# Mutations in a minibinder against a bacterial histidine kinase

The target is a bacterial histidine kinase, with this sequence: MTPDVDRFYRTLACEAADAIIYADAEGRIGFWNKGAERVFGFSAAEAMGQPLDIIIPQNLRERHRLGYTGTVQSGKTRYGAGDLLAVPAQRKDGTRISVEFTILPFRDRTGRILGIAAILRDVTKRFEEMKALRRAAAARQAPQPDSRRAVVAPCEERAR

The starting minibinder has this sequence: MTKEELKIMVEVMERILKDLEPEDRRIVETFIALLKKTGYDLERIHREYIIAFQDMESFMEEYGALLAVQATDEEPEIVKAFKKRLFEILQ

Predicted starting complex, target first:
Amino acid sequence: MTPDVDRFYRTLACEAADAIIYADAEGRIGFWNKGAERVFGFSAAEAMGQPLDIIIPQNLRERHRLGYTGTVQSGKTRYGAGDLLAVPAQRKDGTRISVEFTILPFRDRTGRILGIAAILRDVTKRFEEMKALRRAAAARQAPQPDSRRAVVAPCEERAR
Amino acid sequence: MTKEELKIMVEVMERILKDLEPEDRRIVETFIALLKKTGYDLERIHREYIIAFQDMESFMEEYGALLAVQATDEEPEIVKAFKKRLFEILQ
Repeated sequence: MTPDVDRFYRTLACEAADAIIYADAEGRIGFWNKGAERVFGFSAAEAMGQPLDIIIPQNLRERHRLGYTGTVQSGKTRYGAGDLLAVPAQRKDGTRISVEFTILPFRDRTGRILGIAAILRDVTKRFEEMKALRRAAAARQAPQPDSRRAVVAPCEERAR
Repeated sequence: MTKEELKIMVEVMERILKDLEPEDRRIVETFIALLKKTGYDLERIHREYIIAFQDMESFMEEYGALLAVQATDEEPEIVKAFKKRLFEILQ
């Protein structure tokens, strides 16, 4: 038996491996799935009602808050539904991670943003691996010794 | 990208410096200096300063969305173009 539509949506959102979160117009967390618990380290009980600040590195919280407020007030996002975004984030234990995500604004009938959902993935390991691969590729492209060094005086002339 | 667009990108980058951790700040400051030193020649920076170029591209992959959201006027499109251009040069 296929699940009904409401059970299908609930199961997909709650049980997805990726983190799914929702924040209201003031940036207060209103949904936090099992994926978000794994990625960020806060349980749903800990996260619900908290500001998004809890996953933002302290040095970036003001900047993020201004950006969030601006998006809600303008009603416009700078990125479409298919755009992958990346930002630094932090876990409950303070560990810095990189997250890749898409956003979905929720709107009332007048088009005003009620809140923003995000689907997120921890991409910290992928970023580190890509940097390592690029460094290895750059090392293979290092300049080769100039063949014209053969014109320097040979040491055997001195020995003879 | 034009030299004028890269100068605007420098202004965007300068505004975030105070919010960056020391390692990230050094990456961005170094790249700004290289832009000025080379006359805003991204391909020359790539050829002559490959590690700095790679570090800056990695920075833009992680912070590019944050920079674009903070930007005004034409700056968000310039931020997106800069990120794209760095990636294209690295292939």

Every structure and every effect on binding described here comes from computation, not from experiment.

## 1. What does D19A do in the binder's first helix?

D19A brings a large predicted loss. Binder Asp19 forms a salt bridge with target Arg63 and a backbone hydrogen bond to target Asn59. With alanine, the binder has no reliable modelled placement. The missing negative charge opposite the arginine is a likely cause, and the starting design remains the current lead.

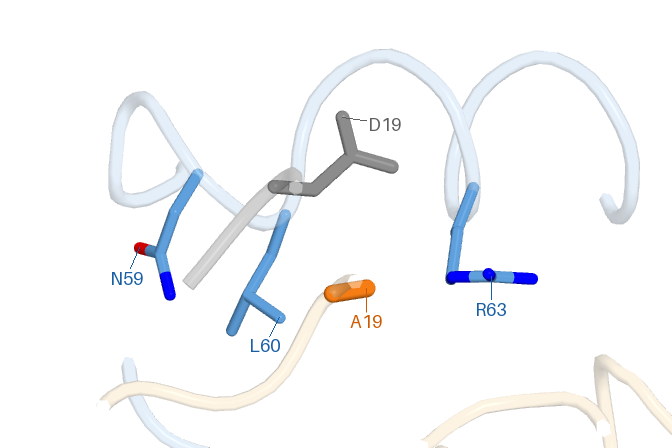
D19A is shown with target Asn59, Leu60 and Arg63, with the old side chain in gray, the new one in orange and target residues in blue. Throughout, dashed lines are the polar contacts of just the one model drawn; the text counts only contacts that most of the models share.

## 2. How does P76A in helix 5 fare?

The modelled interface improves, and P76A is carried forward as the current lead. Both proline and alanine rest against target Arg78, but that arginine now also makes a hydrogen bond with the backbone of binder Ala71 and a salt bridge with binder Asp73. Binder Glu62 gains packing against target Val87. Alanine suits a helix better than proline and may let this segment settle around the arginine.

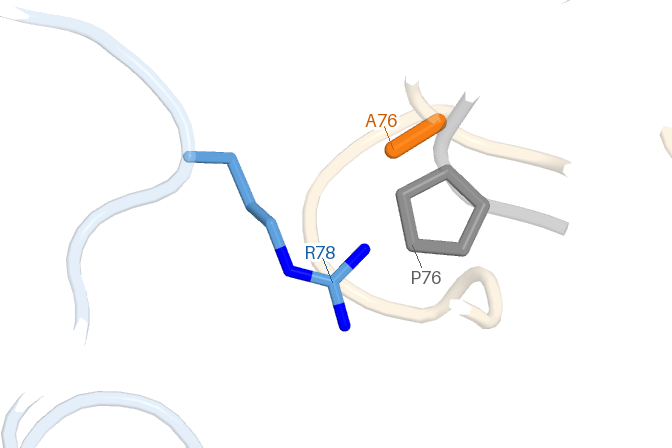
P76A is shown beside target Arg78.

## 3. What follows from L20I in a binder loop?

L20I is computed to be unfavorable. Either side chain only grazes target Asn59, so the local contacts do not explain the result. Farther away, binder Glu62 loses its packing against target Val87, which may reflect a small shift in how the binder sits.

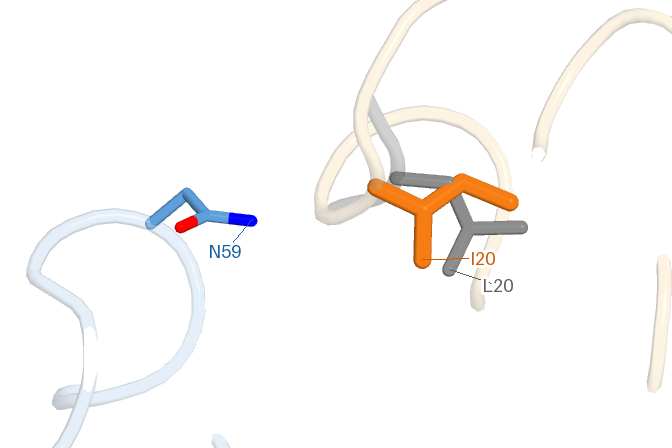
L20I is shown beside target Asn59.

## 4. What is the effect of R15Y in helix 1?

The result is a predicted loss. Tyrosine keeps the backbone hydrogen bond to target Arg63 and also leans against that residue, while binder Gln70 picks up contact with target Leu66. These additions leave the outcome unexplained, and show that more contact need not mean a better prediction.

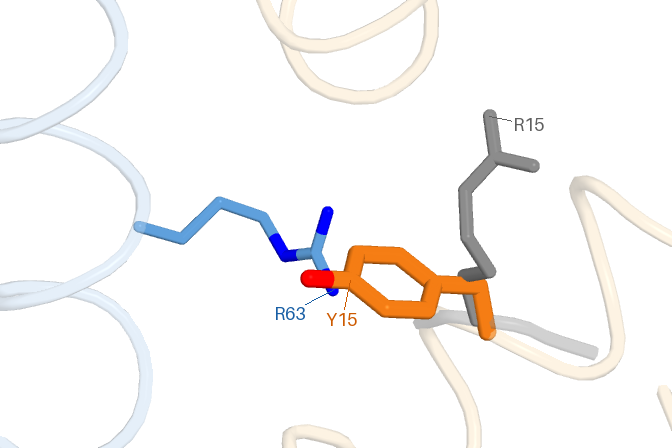
R15Y is drawn with target Arg63.

## 5. What happens with T38R in helix 2?

The modelled interface deteriorates sharply. Binder Thr38 has no consistent contact with the target, yet the arginine variant cannot be placed with confidence. A long, positive side chain might disturb the binder's fold or be repelled by this arginine-rich target, but the contacts establish neither.

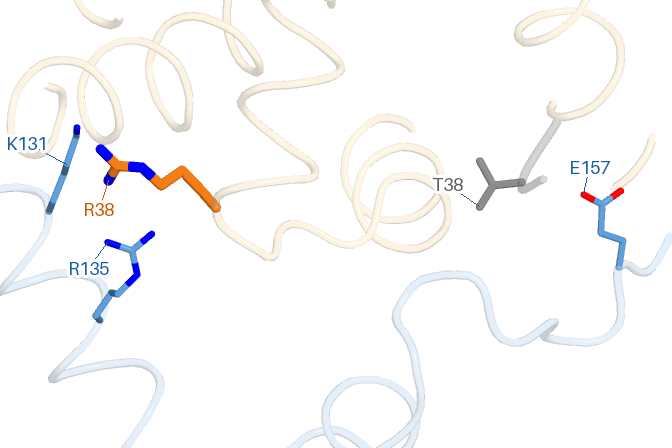
T38R is laid onto the earlier design's pose, with target Lys131, Arg135 and Glu157.

## 6. How does I50N in helix 4 compare with the current lead?

I50N gives a predicted loss. In the current lead, binder Ile50 has no stable partner on the target. Asparagine does touch target Ala138, but a methyl side chain offers its polar amide no hydrogen bond, so the pairing may be a poor one. Binder Glu62 also stops packing against target Val87.

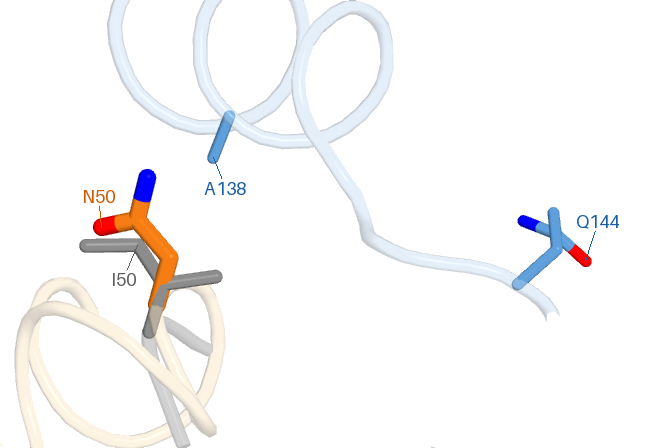
I50N appears with target Ala138 and Gln144.

## 7. What comes of shortening a helix 4 side chain with E62D?

E62D is computed to be strongly unfavorable. Binder Glu62 lies against target Val87, Pro88, Ser98 and Phe127, hydrogen-bonds to Ser98, and pairs its backbone with that of Val87. The aspartate variant yields no dependable model of the complex. Since the charge is unchanged, the shorter reach is a plausible cause.

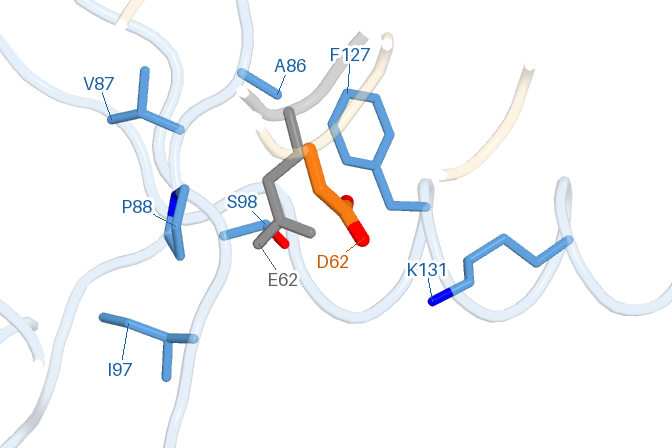
E62D is shown among target residues including Val87, Pro88, Ser98 and Phe127.

## 8. What does Q70I do in the loop after helix 4?

With Q70I the modelled interface deteriorates. Binder Gln70 hydrogen-bonds to both the backbone and the side chain of target Arg63, whereas isoleucine can only rest against it. Binder Asp19 gains packing on that arginine, but binder Leu66 loses it, and contacts with target Val87 and Arg134 thin out. The amide's hydrogen bonds probably help position this loop.

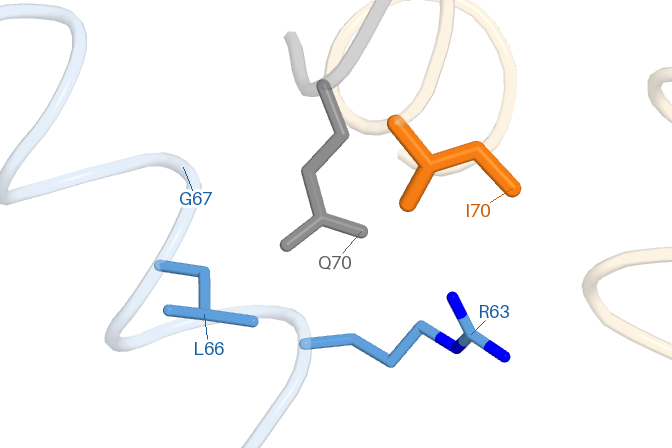
Q70I is drawn with target Arg63, Leu66 and Gly67.

## 9. How does the interface respond to S58Q in helix 4?

A predicted loss follows. Binder Ser58 touches target Lys131 and hydrogen-bonds to target Arg134. Glutamine keeps only the lysine contact, and binder Glu62 loses its packing against target Val87. Although also polar, glutamine may be too long to place its amide where serine holds its hydroxyl.

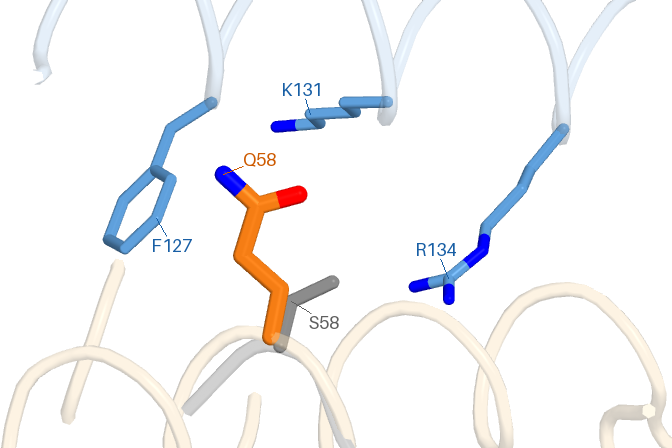
S58Q appears with target Phe127, Lys131 and Arg134.

## 10. What is the outcome of A65K in helix 4?

The predicted loss is large. Binder Ala65 tucks its methyl group against target Tyr79 and Leu85, and with lysine there the binder's position becomes uncertain. A long, charged side chain probably fits badly in this close, largely nonpolar space.

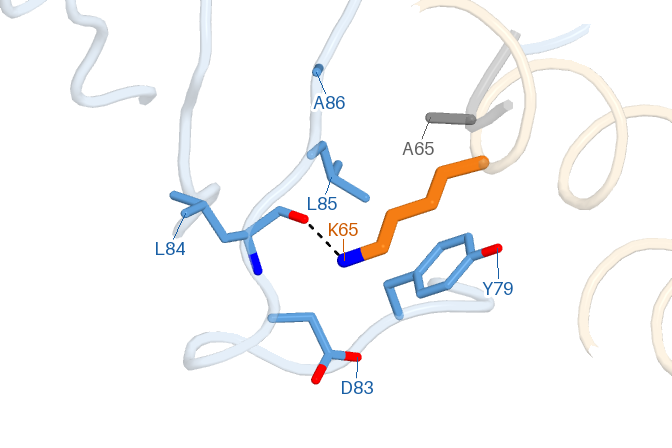
A65K is shown with target Tyr79, Asp83, Leu84, Leu85 and Ala86.

## 11. What happens with Q54V in helix 4?

Q54V is computed to be favorable, and the current lead becomes P76A+Q54V. Binder Gln54 touches target Arg134 and hydrogen-bonds to its backbone. Valine gives up that bond but lies against both Arg134 and Arg135 of the target, while binder Ile50 gains contact with target Ala142. Arginine has a hydrocarbon stem beneath its charged tip, and a compact nonpolar side chain may fit well against these stems.

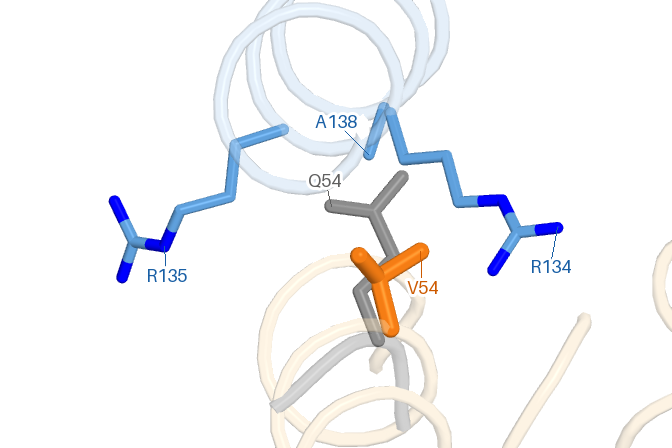
Q54V is drawn with target Arg134, Arg135 and Ala138.

## 12. What does E57V do, one helical turn along?

Here the modelled interface deteriorates severely. Binder Glu57 forms a salt bridge with target Arg134, and the valine variant has no trustworthy bound arrangement. The same arginine thus seems to favor nonpolar contact from binder position 54 and a negative charge from position 57.

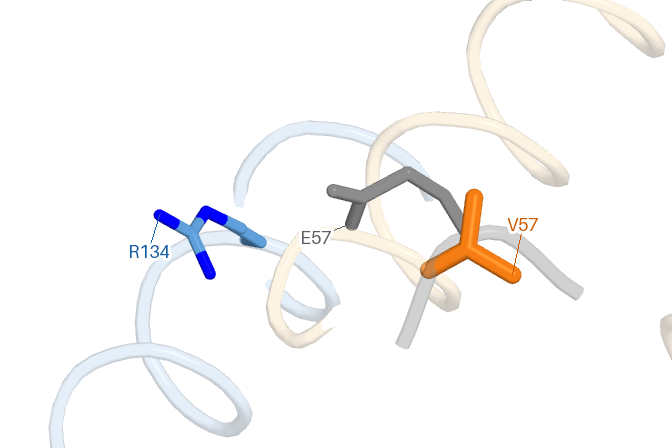
E57V is shown beside target Arg134.

## 13. How does E62S fare in helix 4?

E62S produces a predicted loss. In the current lead, binder Glu62 fits against target Val87, Pro88 and Phe127, hydrogen-bonds to Ser98 and the Val87 backbone, and forms a salt bridge with target Arg96. Serine merely brushes target Ala86, Val87, Pro88 and Phe127, apparently too small to fill the site.

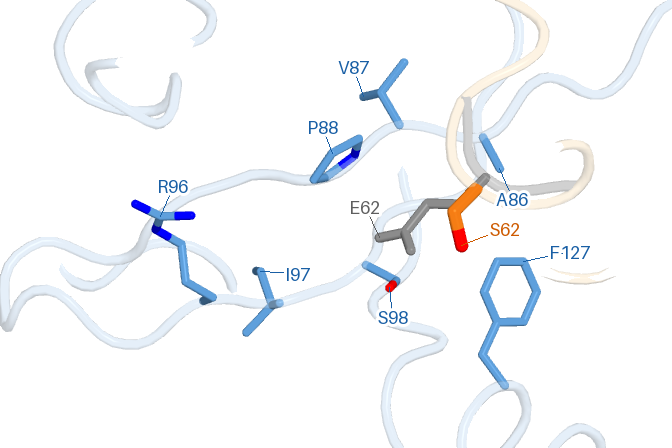
E62S appears among target residues including Val87, Pro88, Arg96, Ser98 and Phe127.

## 14. What follows from Y63S at the neighboring position?

This mutation is computed to be unfavorable. Binder Tyr63 rests on target Pro88 and hydrogen-bonds to target Arg96, while serine hardly reaches either. Binder Glu62 trades its packing on target Val87 and Pro88 for packing on Ser98 and a salt bridge with Lys131, and binder Ala65 loses target Tyr79. The aromatic ring probably both covers the proline and keeps its neighbors in place.

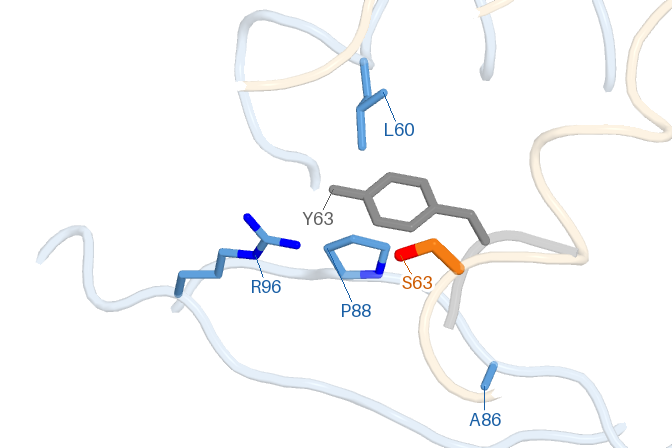
Y63S is shown with target Leu60, Ala86, Pro88 and Arg96.

## 15. What is the effect of E62M in helix 4?

E62M is computed to be about neutral and is not carried forward. Methionine lacks the hydrogen bonds and salt bridge of binder Glu62, but spreads across target Ala86, Val87, Pro88, Ser98 and Phe127. Binder Tyr63 gains contact with target Leu60 and loses its hydrogen bond to target Arg96. Broader packing appears to offset the lost polar contacts, suggesting that charge is not essential here.

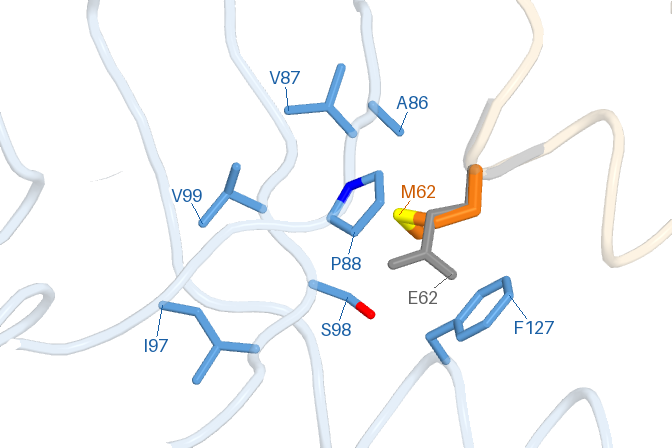
E62M is drawn among target residues including Ala86, Val87, Pro88, Ser98 and Phe127.

## 16. How does E62Q compare with the current lead?

The modelled interface deteriorates. Glutamine retains the packing against target Val87, Pro88 and Phe127 and the hydrogen bond to Ser98. It loses the backbone bond to target Val87 and the salt bridge with target Arg96, which now pairs with binder Asp24. Length alone seems insufficient, as glutamine has neither glutamate's charge nor methionine's nonpolar surface.

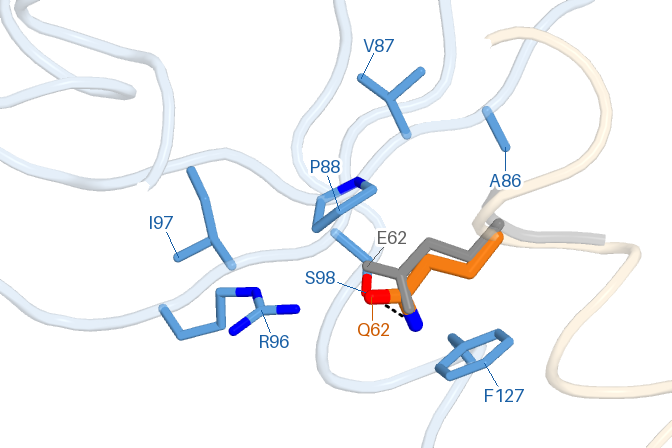
E62Q is shown among target residues including Val87, Pro88, Arg96, Ser98 and Phe127.

## 17. What comes of D55Y in helix 4?

D55Y leads to a predicted loss. Binder Asp55 forms a salt bridge with target Arg135, whereas tyrosine simply lies against it. Elsewhere, binder Ile51 reaches target Ala142 and binder Glu62 loses packing on target Val87. An aromatic ring can pair well with arginine, but here the opposite charge appears to be worth more.

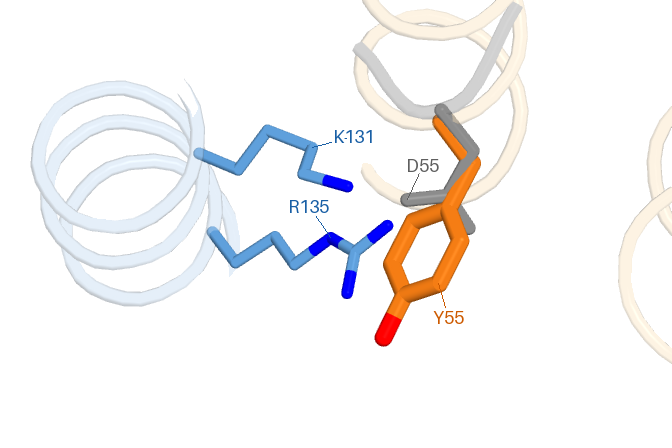
D55Y appears with target Lys131 and Arg135.

## 18. What does I50P do in helix 4?

I50P brings a predicted gain and joins the current lead. Binder Ile50 by now touches target Ala138 and Ala142, and proline keeps both while adding target Gln141. Binder Val69 gains contact with target Leu66, although binder Ala65 and Ala68 leave target Tyr79 and binder Asp73 loses a salt bridge with target Lys76. Proline often disrupts helices, but here its compact, nonpolar ring may suit the alanine-lined surface.

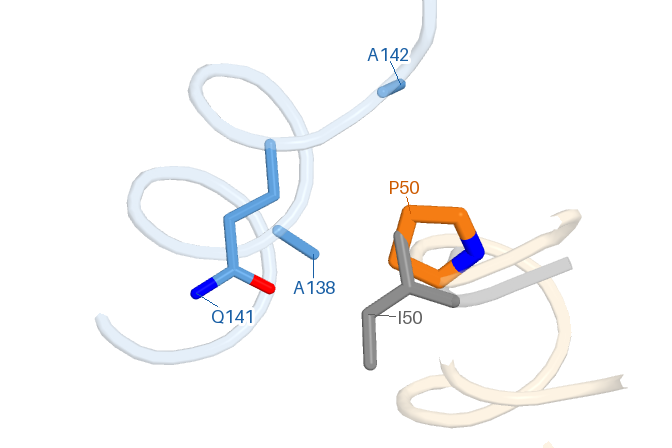
I50P is drawn with target Ala138, Gln141 and Ala142.

## Which design ranks highest, and what does this target want from a binder?

The best design is I50P+Q54V+P76A, with a large predicted gain over the start and a confidently modelled interface. Its sequence is: MTKEELKIMVEVMERILKDLEPEDRRIVETFIALLKKTGYDLERIHREYPIAFVDMESFMEEYGALLAVQATDEEAEIVKAFKKRLFEILQ

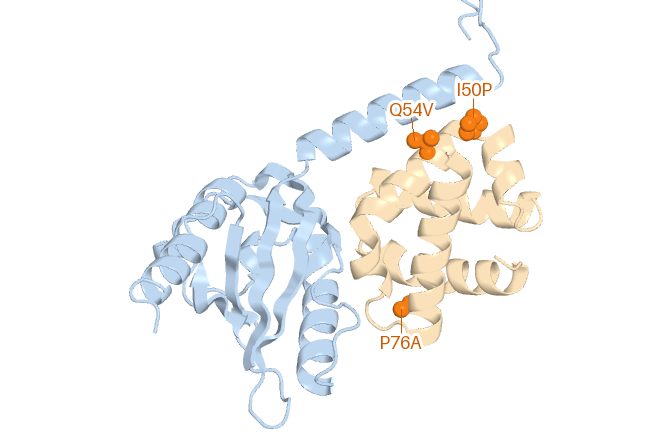
The whole final complex is shown with the target in pale blue, the binder in pale orange and the side chains of I50P+Q54V+P76A as orange spheres.

The predictions favor acidic side chains facing the target's arginines: binder Asp19 with target Arg63, Glu57 with Arg134, and Asp55 with Arg135. Alongside these, they favor compact nonpolar residues, binder Pro50 and Val54, against the target helix running from Arg134 toward Ala142. Alanine is preferred to proline at binder position 76, perhaps because it helps its neighbors engage target Arg78.

At the target patch around Val87, Pro88 and Phe127, the predictions favor a long side chain at binder position 62, either glutamate or methionine, over aspartate, serine or glutamine. They also favor keeping binder Tyr63, a small residue at positions 58 and 65, and a hydrogen-bonding glutamine at position 70.

The changes predicted to be most costly are removing the charge at binder position 19 or 57, shortening Glu62 to aspartate, and placing a long positive side chain at position 38 or 65.